Client: The target is a bacterial ribosomal subunit interface protein.

Target sequence: MQVQFNTDESVEGHEAMSQHAEEVVQRVLGRFGEQITRVEIHVSDVNGNKPGDNDKRCLMEARLAGRQPIAVTELAGSVHQAIDGAAQKLKRSVDSTLAKLADRRTPVSMPEDLPESPAD

Starting nanobody, numbered sequentially: QVQLVESGGGLVQAGGSLRLSCAASGFTVRDEEMGWYRQAPGKQRELVAAITDGGGIVYADFVEGRFTISRGNAKNTVYLQMNSLSVEDTAVYYCATMLTLRPGLHRTYWGQGTQVTVSS

Backbone model:
Amino acid sequence: MQVQFNTDESVEGHEAMSQHAEEVVQRVLGRFGEQITRVEIHVSDVNGNKPGDNDKRCLMEARLAGRQPIAVTELAGSVHQAIDGAAQKLKRSVDSTLAKLADRRTPVSMPEDLPESPAD
Amino acid sequence: QVQLVESGGGLVQAGGSLRLSCAASGFTVRDEEMGWYRQAPGKQRELVAAITDGGGIVYADFVEGRFTISRGNAKNTVYLQMNSLSVEDTAVYYCATMLTLRPGLHRTYWGQGTQVTVSS
């Protein structure tokens, strides 16, 4: 699982934040390492350097092997909080997506549940 | 020179629809994260929808399936189709990009905004 970290010019400490983001992603999402090929992280300030609360945004995208990517966002008062919140949201979204796929694939081994004759 | 120009805002009755457009110049919309944000008077700017360079799409919870973000790559334009509008959707809507300056570093550019007013 690769981790790519990006910031805009309004966020200082890129190297330290990149290391933190990688550590958070490995801790929170590492169990999906066979399903997730890459996690892309984008941190920015949504107020364009204007004063404001909860102005740090973290957009986090998981690229799944052979599937549509899953993306989430988190707004917070600090970059650390935005990264942590986004990682937890992404974990929940990946969990939900994988659980739905397991449910749908189970009936394929039972002929009376095949798509050409689905029960209502 | 990077420019984002929003259009398609206006006055609409509750339950109605609008399609916002964001015409981009100075970069290719397919290659960058694009987003729609909104700001109502006295409130913080908040994310409405984003589409990543990897094709991941995220919507704010308040969208509740009513809005759709898309790209018109041939026209270098990003759209926001807004359906089932309510008074709470009244705000200035901004287009933004997190444009890559170099690996690991981006700059956020904002459009001027377009007013959406929903009357009851």

Consultant: All structures and binding changes here are computed predictions, not measurements.

Client: The first design makes the binder substitutions G56→S in CDR2, and M98→D and R107→E in CDR3. G56's backbone hydrogen-bonds to target E61, M98 rests against target H42 and S44, and R107 forms a salt bridge with target E9. How does it compare with the start, our baseline?

Consultant: It is predicted to bind worse, so the baseline stays. No reliable pose emerges, but E107 plausibly repels target E9, and D98 may give up methionine's packing.

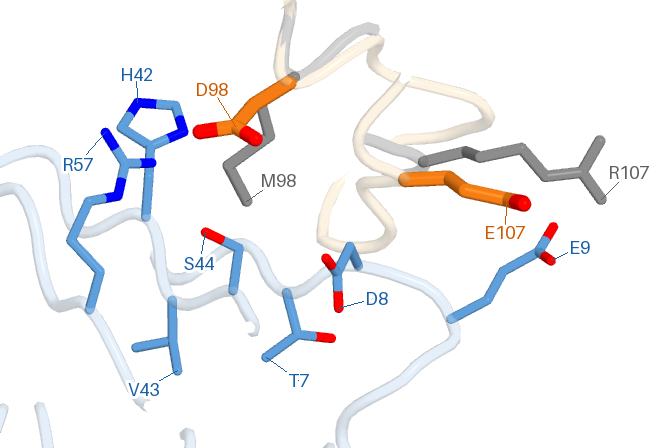
M98→D and R107→E overlaid on the baseline pose near target E9, H42 and S44, with old side chains gray, new ones orange and target residues blue. These views use one predicted model apiece and draw its polar contacts as dashes; the text counts only contacts that most of the models share.

Client: Binder H106, in CDR3, lies along target N6, T7 and D8, hydrogen-bonding to N6 and, backbone to backbone, to T7 and E9. With H106→F and G56→A, would the binder hold on more firmly?

Consultant: Yes, far more firmly in the prediction, and this becomes the baseline. Of those hydrogen bonds F106 keeps only the one to T7, but its packing extends to target H42, V43 and S44. A56 nestles against target E61, P69, I70 and A71. The added nonpolar contact probably outweighs the losses, which include binder Y37 against target V46 and binder M98 against target H42.

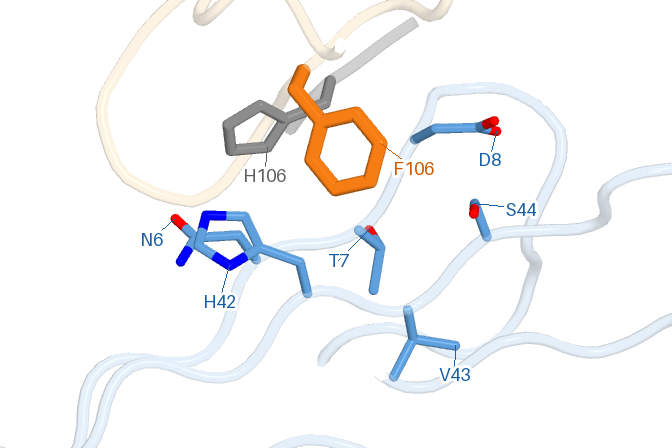
H106→F among target N6, T7, D8, H42, V43 and S44.

Client: Binder V58, in CDR2, covers target A71, V72 and T73. In CDR3, P103 has no lasting contact and R107 pairs with target E9. Are V58→T, P103→A and R107→Y favourable together?

Consultant: No, they are predicted to be strongly unfavourable, with no dependable pose. Threonine brings a hydroxyl to a largely nonpolar patch, alanine may loosen the loop, and tyrosine cannot form a salt bridge. Any could contribute.

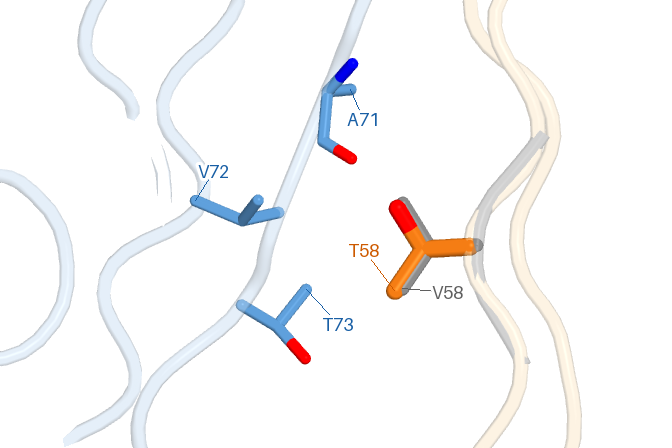
V58→T overlaid on the baseline pose beside target A71, V72 and T73.

Client: The binder's F106 ring spans two target strands, N6 to D8 and H42 to S44. Does F106→N outperform the baseline?

Consultant: No, it is predicted to underperform. N106 only grazes the first strand and misses the second, although binder Q44 gains contact with target N47. A small polar amide seems unable to fill the ring's space.

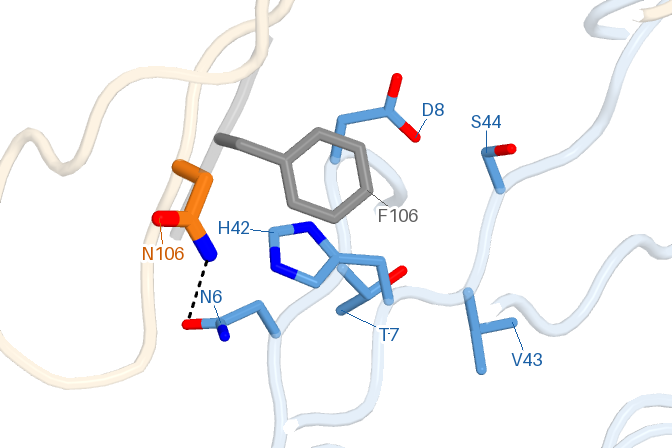
F106→N beside target N6 to D8 and H42 to S44.

Client: Binder T108, in CDR3, just brushes target D8. Is the binder improved by T108→I?

Consultant: It appears not; predicted binding worsens greatly. The pose shifts and I108 meets target A71, while binder L47 leaves target T73 and binder A56 leaves target I70. A larger, hydrophobic side chain may be a poor neighbour for the acidic D8.

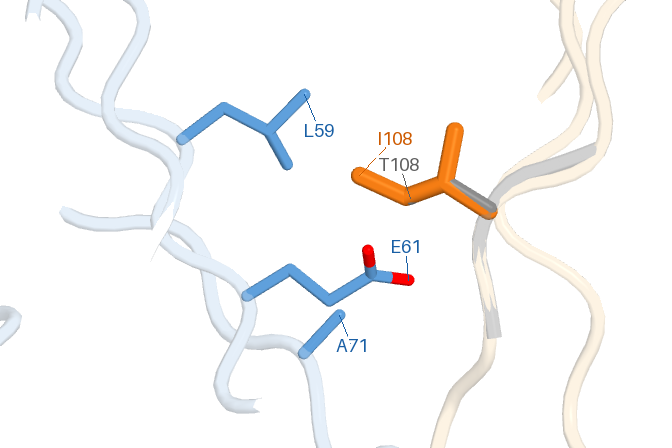
T108→I near target L59, E61 and A71, with the old binder overlaid on the new pose.

Client: Following P103→L, at that binder position without a steady partner, how does binding compare?

Consultant: It is predicted to be comparable, so proline stays. L103 reaches target Q4, and binder Q44 touches target N47, but these contacts bring no evident benefit.

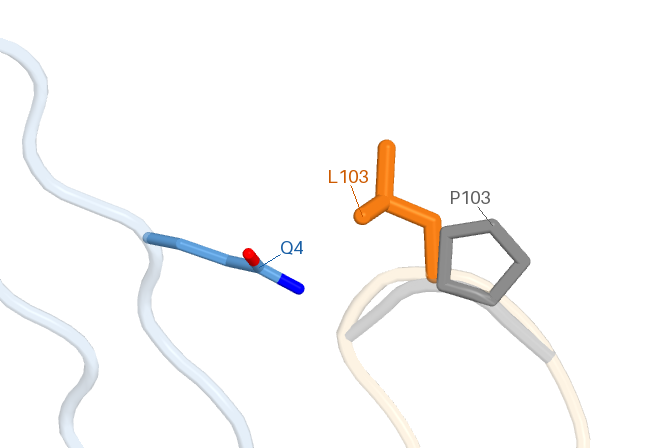
P103→L beside target Q4.

Client: Binder V58 sits on target A71 to T73, CDR3's L105 leans on target E9, and F106 bridges the two strands. Would V58→Y, L105→N and F106→H give a firmer hold?

Consultant: No, a far weaker one is expected, and the binder cannot be placed confidently. Histidine may surrender phenylalanine's wider packing, tyrosine may crowd valine's site, and asparagine offers less nonpolar surface than leucine.

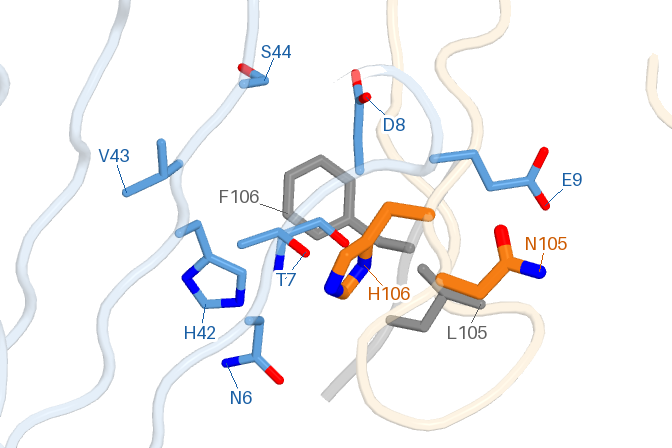
F106→H and L105→N overlaid on the baseline pose near target N6 to E9 and H42 to S44.

Client: Is F106→Y favourable, adding a hydroxyl to the binder ring between those strands?

Consultant: No, it is modelled as unfavourable. Y106 still lies against target N6, T7, D8 and H42, and gains hydrogen bonds to the backbones of target V43 and E9, but stops packing against V43 and S44. Accommodating the hydroxyl probably costs more than those bonds return.

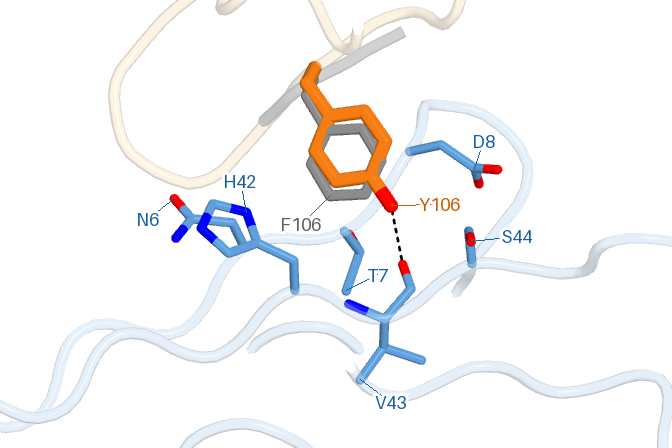
F106→Y among target N6 to D8 and H42 to S44.

Client: Binder G54, in CDR2, skims target E61, R63 and P69. In CDR3, G104's backbone hydrogen-bonds to target N6, T7 and H14, close to F106's strand contacts. Does a design with G54→S, G104→D and F106→D outperform the baseline?

Consultant: No, it is predicted to underperform badly, without a trustworthy pose. The aspartates would add negative charge near target D8 and E9, while removing the ring and a glycine that may help the loop turn.

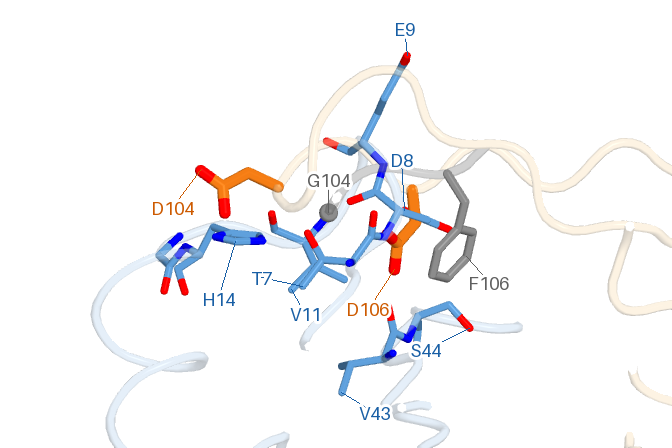
F106→D and G104→D overlaid on the baseline pose near target T7, D8, E9 and H14.

Client: Binder E33, in CDR1, forms a salt bridge with target R57. Binder D53, in CDR2, pairs with target R63 but sits near the target's acidic E40 and E61. Do E33→D and D53→L, plus G54→Y next door, improve the binder?

Consultant: It appears not; computed binding is far worse and the pose is uncertain. Both salt bridges may be lost, and tyrosine may not fit where glycine does.

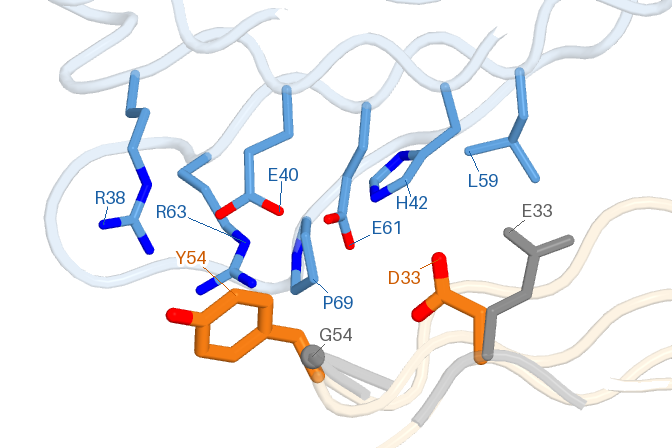
G54→Y and E33→D overlaid on the baseline pose near target H42, L59, E61, R63 and P69.

Client: Binder E33 pairs with target R57, G54 makes only glancing contact, and V58 covers target A71 to T73. Following E33→N, G54→M and V58→W, how does the design compare?

Consultant: It is predicted to bind far worse. With no settled pose, I can only suggest that asparagine forfeits the charge pair while methionine and tryptophan crowd CDR2's contact surface.

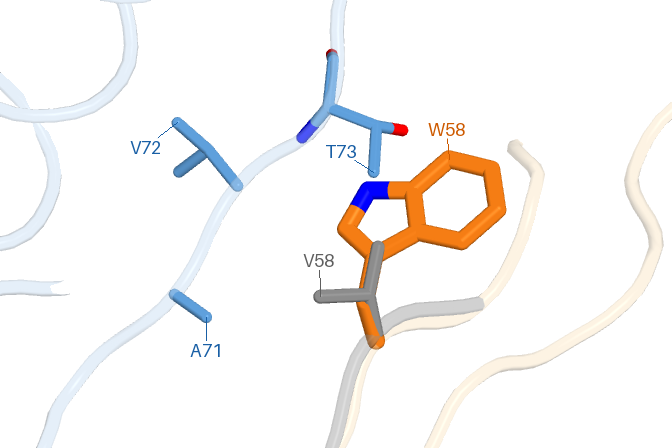
V58→W overlaid on the baseline pose against target A71, V72 and T73.

Client: With E33→D alone, shortening the binder's partner for target R57, would the hold be firmer?

Consultant: No, it is expected to be far less firm, again with no reliable pose. Keeping the charge is evidently not enough. Aspartate may fall short of R57, leaving an unpaired acid near the target's hydrophobic L59.

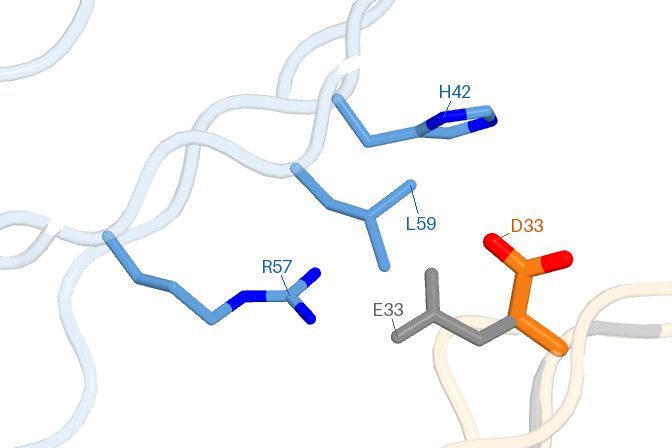
E33→D overlaid on the baseline pose near target H42, R57 and L59.

Client: Binder A56 fits against target E61 and P69 to A71, and binder V58 continues along that strand to T73. Are A56→K and V58→P favourable?

Consultant: No, they are highly unfavourable in the prediction, which gives no convincing pose. Lysine is probably too long for alanine's niche, and proline could distort the binder's backbone.

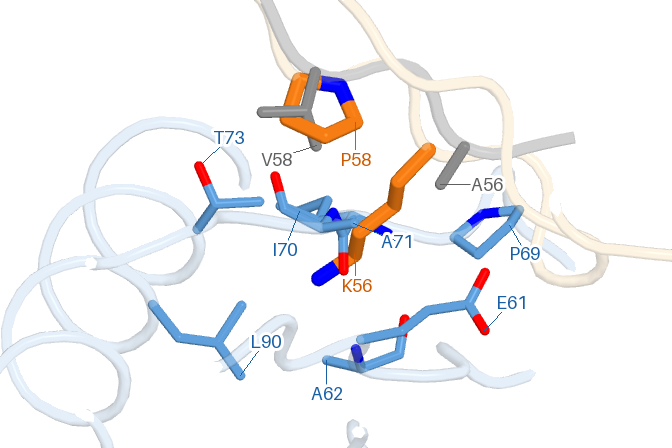
A56→K and V58→P overlaid on the baseline pose near target E61, P69, I70, A71 and T73.

Client: Does F106→R, replacing the binder ring that touches both target strands, outperform the baseline?

Consultant: No, its predicted binding falls far behind, and its placement is unresolved. Despite nearby target acids, a flexible, charged side chain seems a poor substitute for a flat, nonpolar ring.

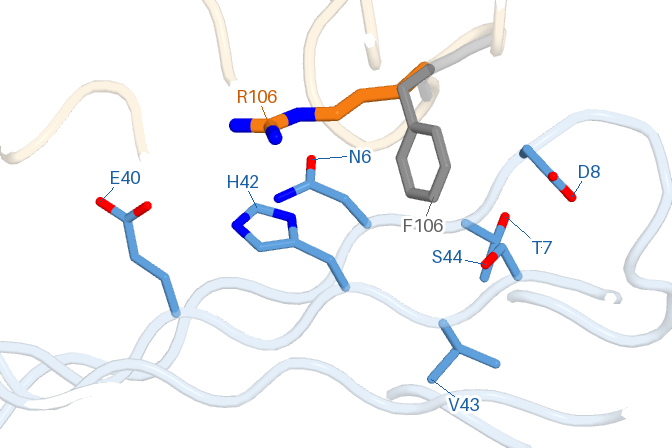
F106→R overlaid on the baseline pose near target N6 to D8, E40 and H42 to S44.

Client: Binder E33 pairs with target R57, P103 has no steady partner, and T108 lightly touches target D8. Is the binder improved by E33→S, P103→S and T108→Y?

Consultant: It appears not; modelled binding drops sharply, with no clear pose. S33 would lose the salt bridge and offer little packing, S103 may relax the loop, and Y108 may be too bulky.

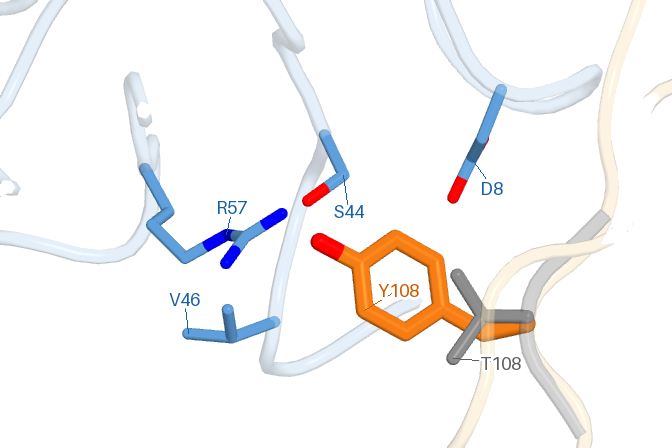
T108→Y overlaid on the baseline pose near target D8, S44, V46 and R57.

Client: Binder D53 has its salt bridge to target R63, with target E40 and E61 close by. Following D53→K, how does binding compare?

Consultant: It is predicted to be better, and K53 joins the baseline. Lysine makes only faint contact with target E61, the R63 bridge is gone, and binder A56 no longer rests on E61. Direct contacts therefore don't explain the gain; relief of repulsion from the two acids is the likely cause.

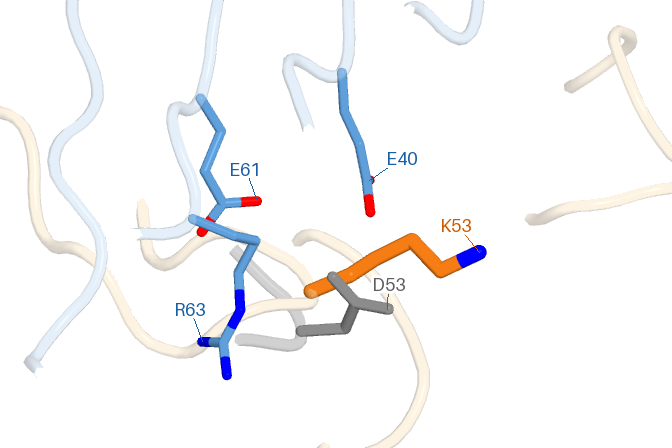
D53→K near target E40, E61 and R63.

Client: On this baseline, binder E33 still pairs with target R57 and F106 still spans both strands. Would E33→D with F106→I hold more firmly?

Consultant: No, far less firmly by prediction. D33 hydrogen-bonds to target H42 instead of pairing with R57. I106 keeps target N6 to D8 and H42 but misses V43 and S44. Binder A56 regains target E61, while binder T52 loses target L59 and binder R45 loses a backbone hydrogen bond to target N47. Both new side chains may lack reach, though E33→D could account for much of the drop.

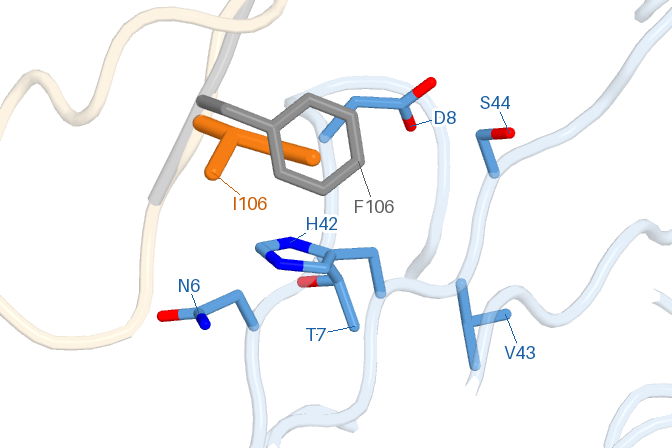
F106→I among target N6 to D8 and H42 to S44.

Client: Binder E33 and R107 form salt bridges with target R57 and E9 respectively, and binder L105 lies against target D8 and E9. Does a design with E33→V, L105→R and R107→H outperform the baseline?

Consultant: Yes, it is predicted to, and all three carry forward. Both bridges go, but V33 packs against target H42 and L59, and H107 against target E9. R105 hydrogen-bonds to target T7 and the backbones of D8, E9 and V11, and lies against E9 and H14. Binder L47, M98 and L101 gain contact with target R57, H42 and E9 respectively, while binder Y37 and R45 lose hydrogen bonds to target R57 and N47. The new packing and arginine's network plausibly repay the losses, though no substitution can be credited alone.

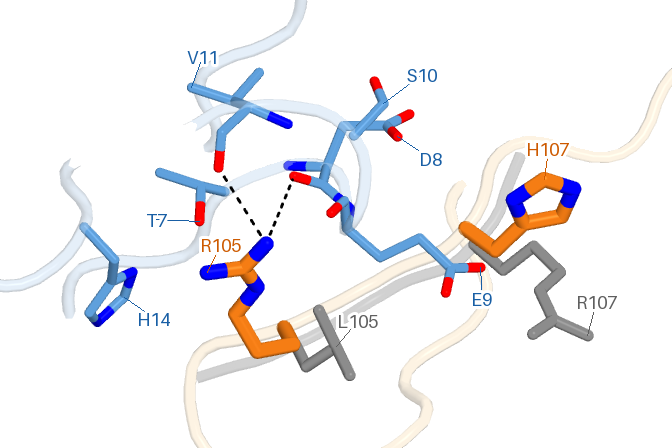
L105→R and R107→H beside target T7 to V11 and H14.

Client: Which design ranks best overall?

Consultant: The one carrying E33→V, D53→K, G56→A, L105→R, H106→F and R107→H. It is predicted to bind far better than the start, with a confidently modelled interface.

Its sequence: QVQLVESGGGLVQAGGSLRLSCAASGFTVRDEVMGWYRQAPGKQRELVAAITKGGAIVYADFVEGRFTISRGNAKNTVYLQMNSLSVEDTAVYYCATMLTLRPGRFHTYWGQGTQVTVSS

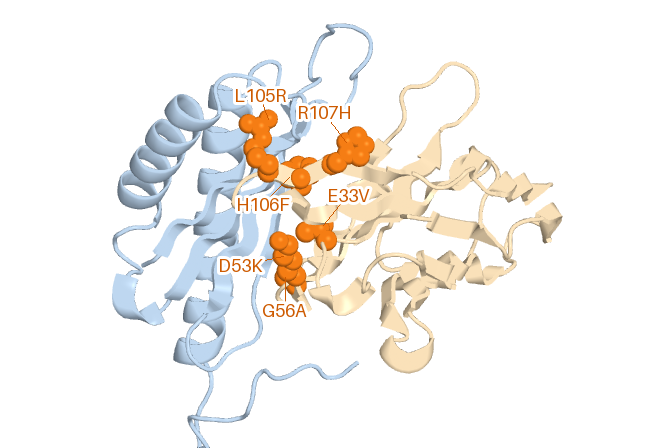
The whole final complex, with the target pale blue, the binder pale orange and side chains that differ from the start as orange spheres.

Client: What does this target want from a binder?

Consultant: The predictions favour a CDR3 that pairs its backbone with target T7 and E9 and sets phenylalanine 106 across the two strands. Asparagine, tyrosine and arginine each do worse there. They also favour threonine over isoleucine at binder 108, near target D8, and lysine over aspartate at binder 53, near target E40 and E61.

Other preferences rest on grouped substitutions and are less certain: compact, nonpolar alanine 56 and valine 58 against target P69 to T73, arginine 105 bonding along target T7 to V11, and valine 33 against target H42 and L59. The predictions argue against aspartate at binder 33, and suggest avoiding bulk at 56 and 58 and new acids facing target D8 and E9. Salt bridges appear expendable when close packing, hydrogen bonds or reduced repulsion make up for them.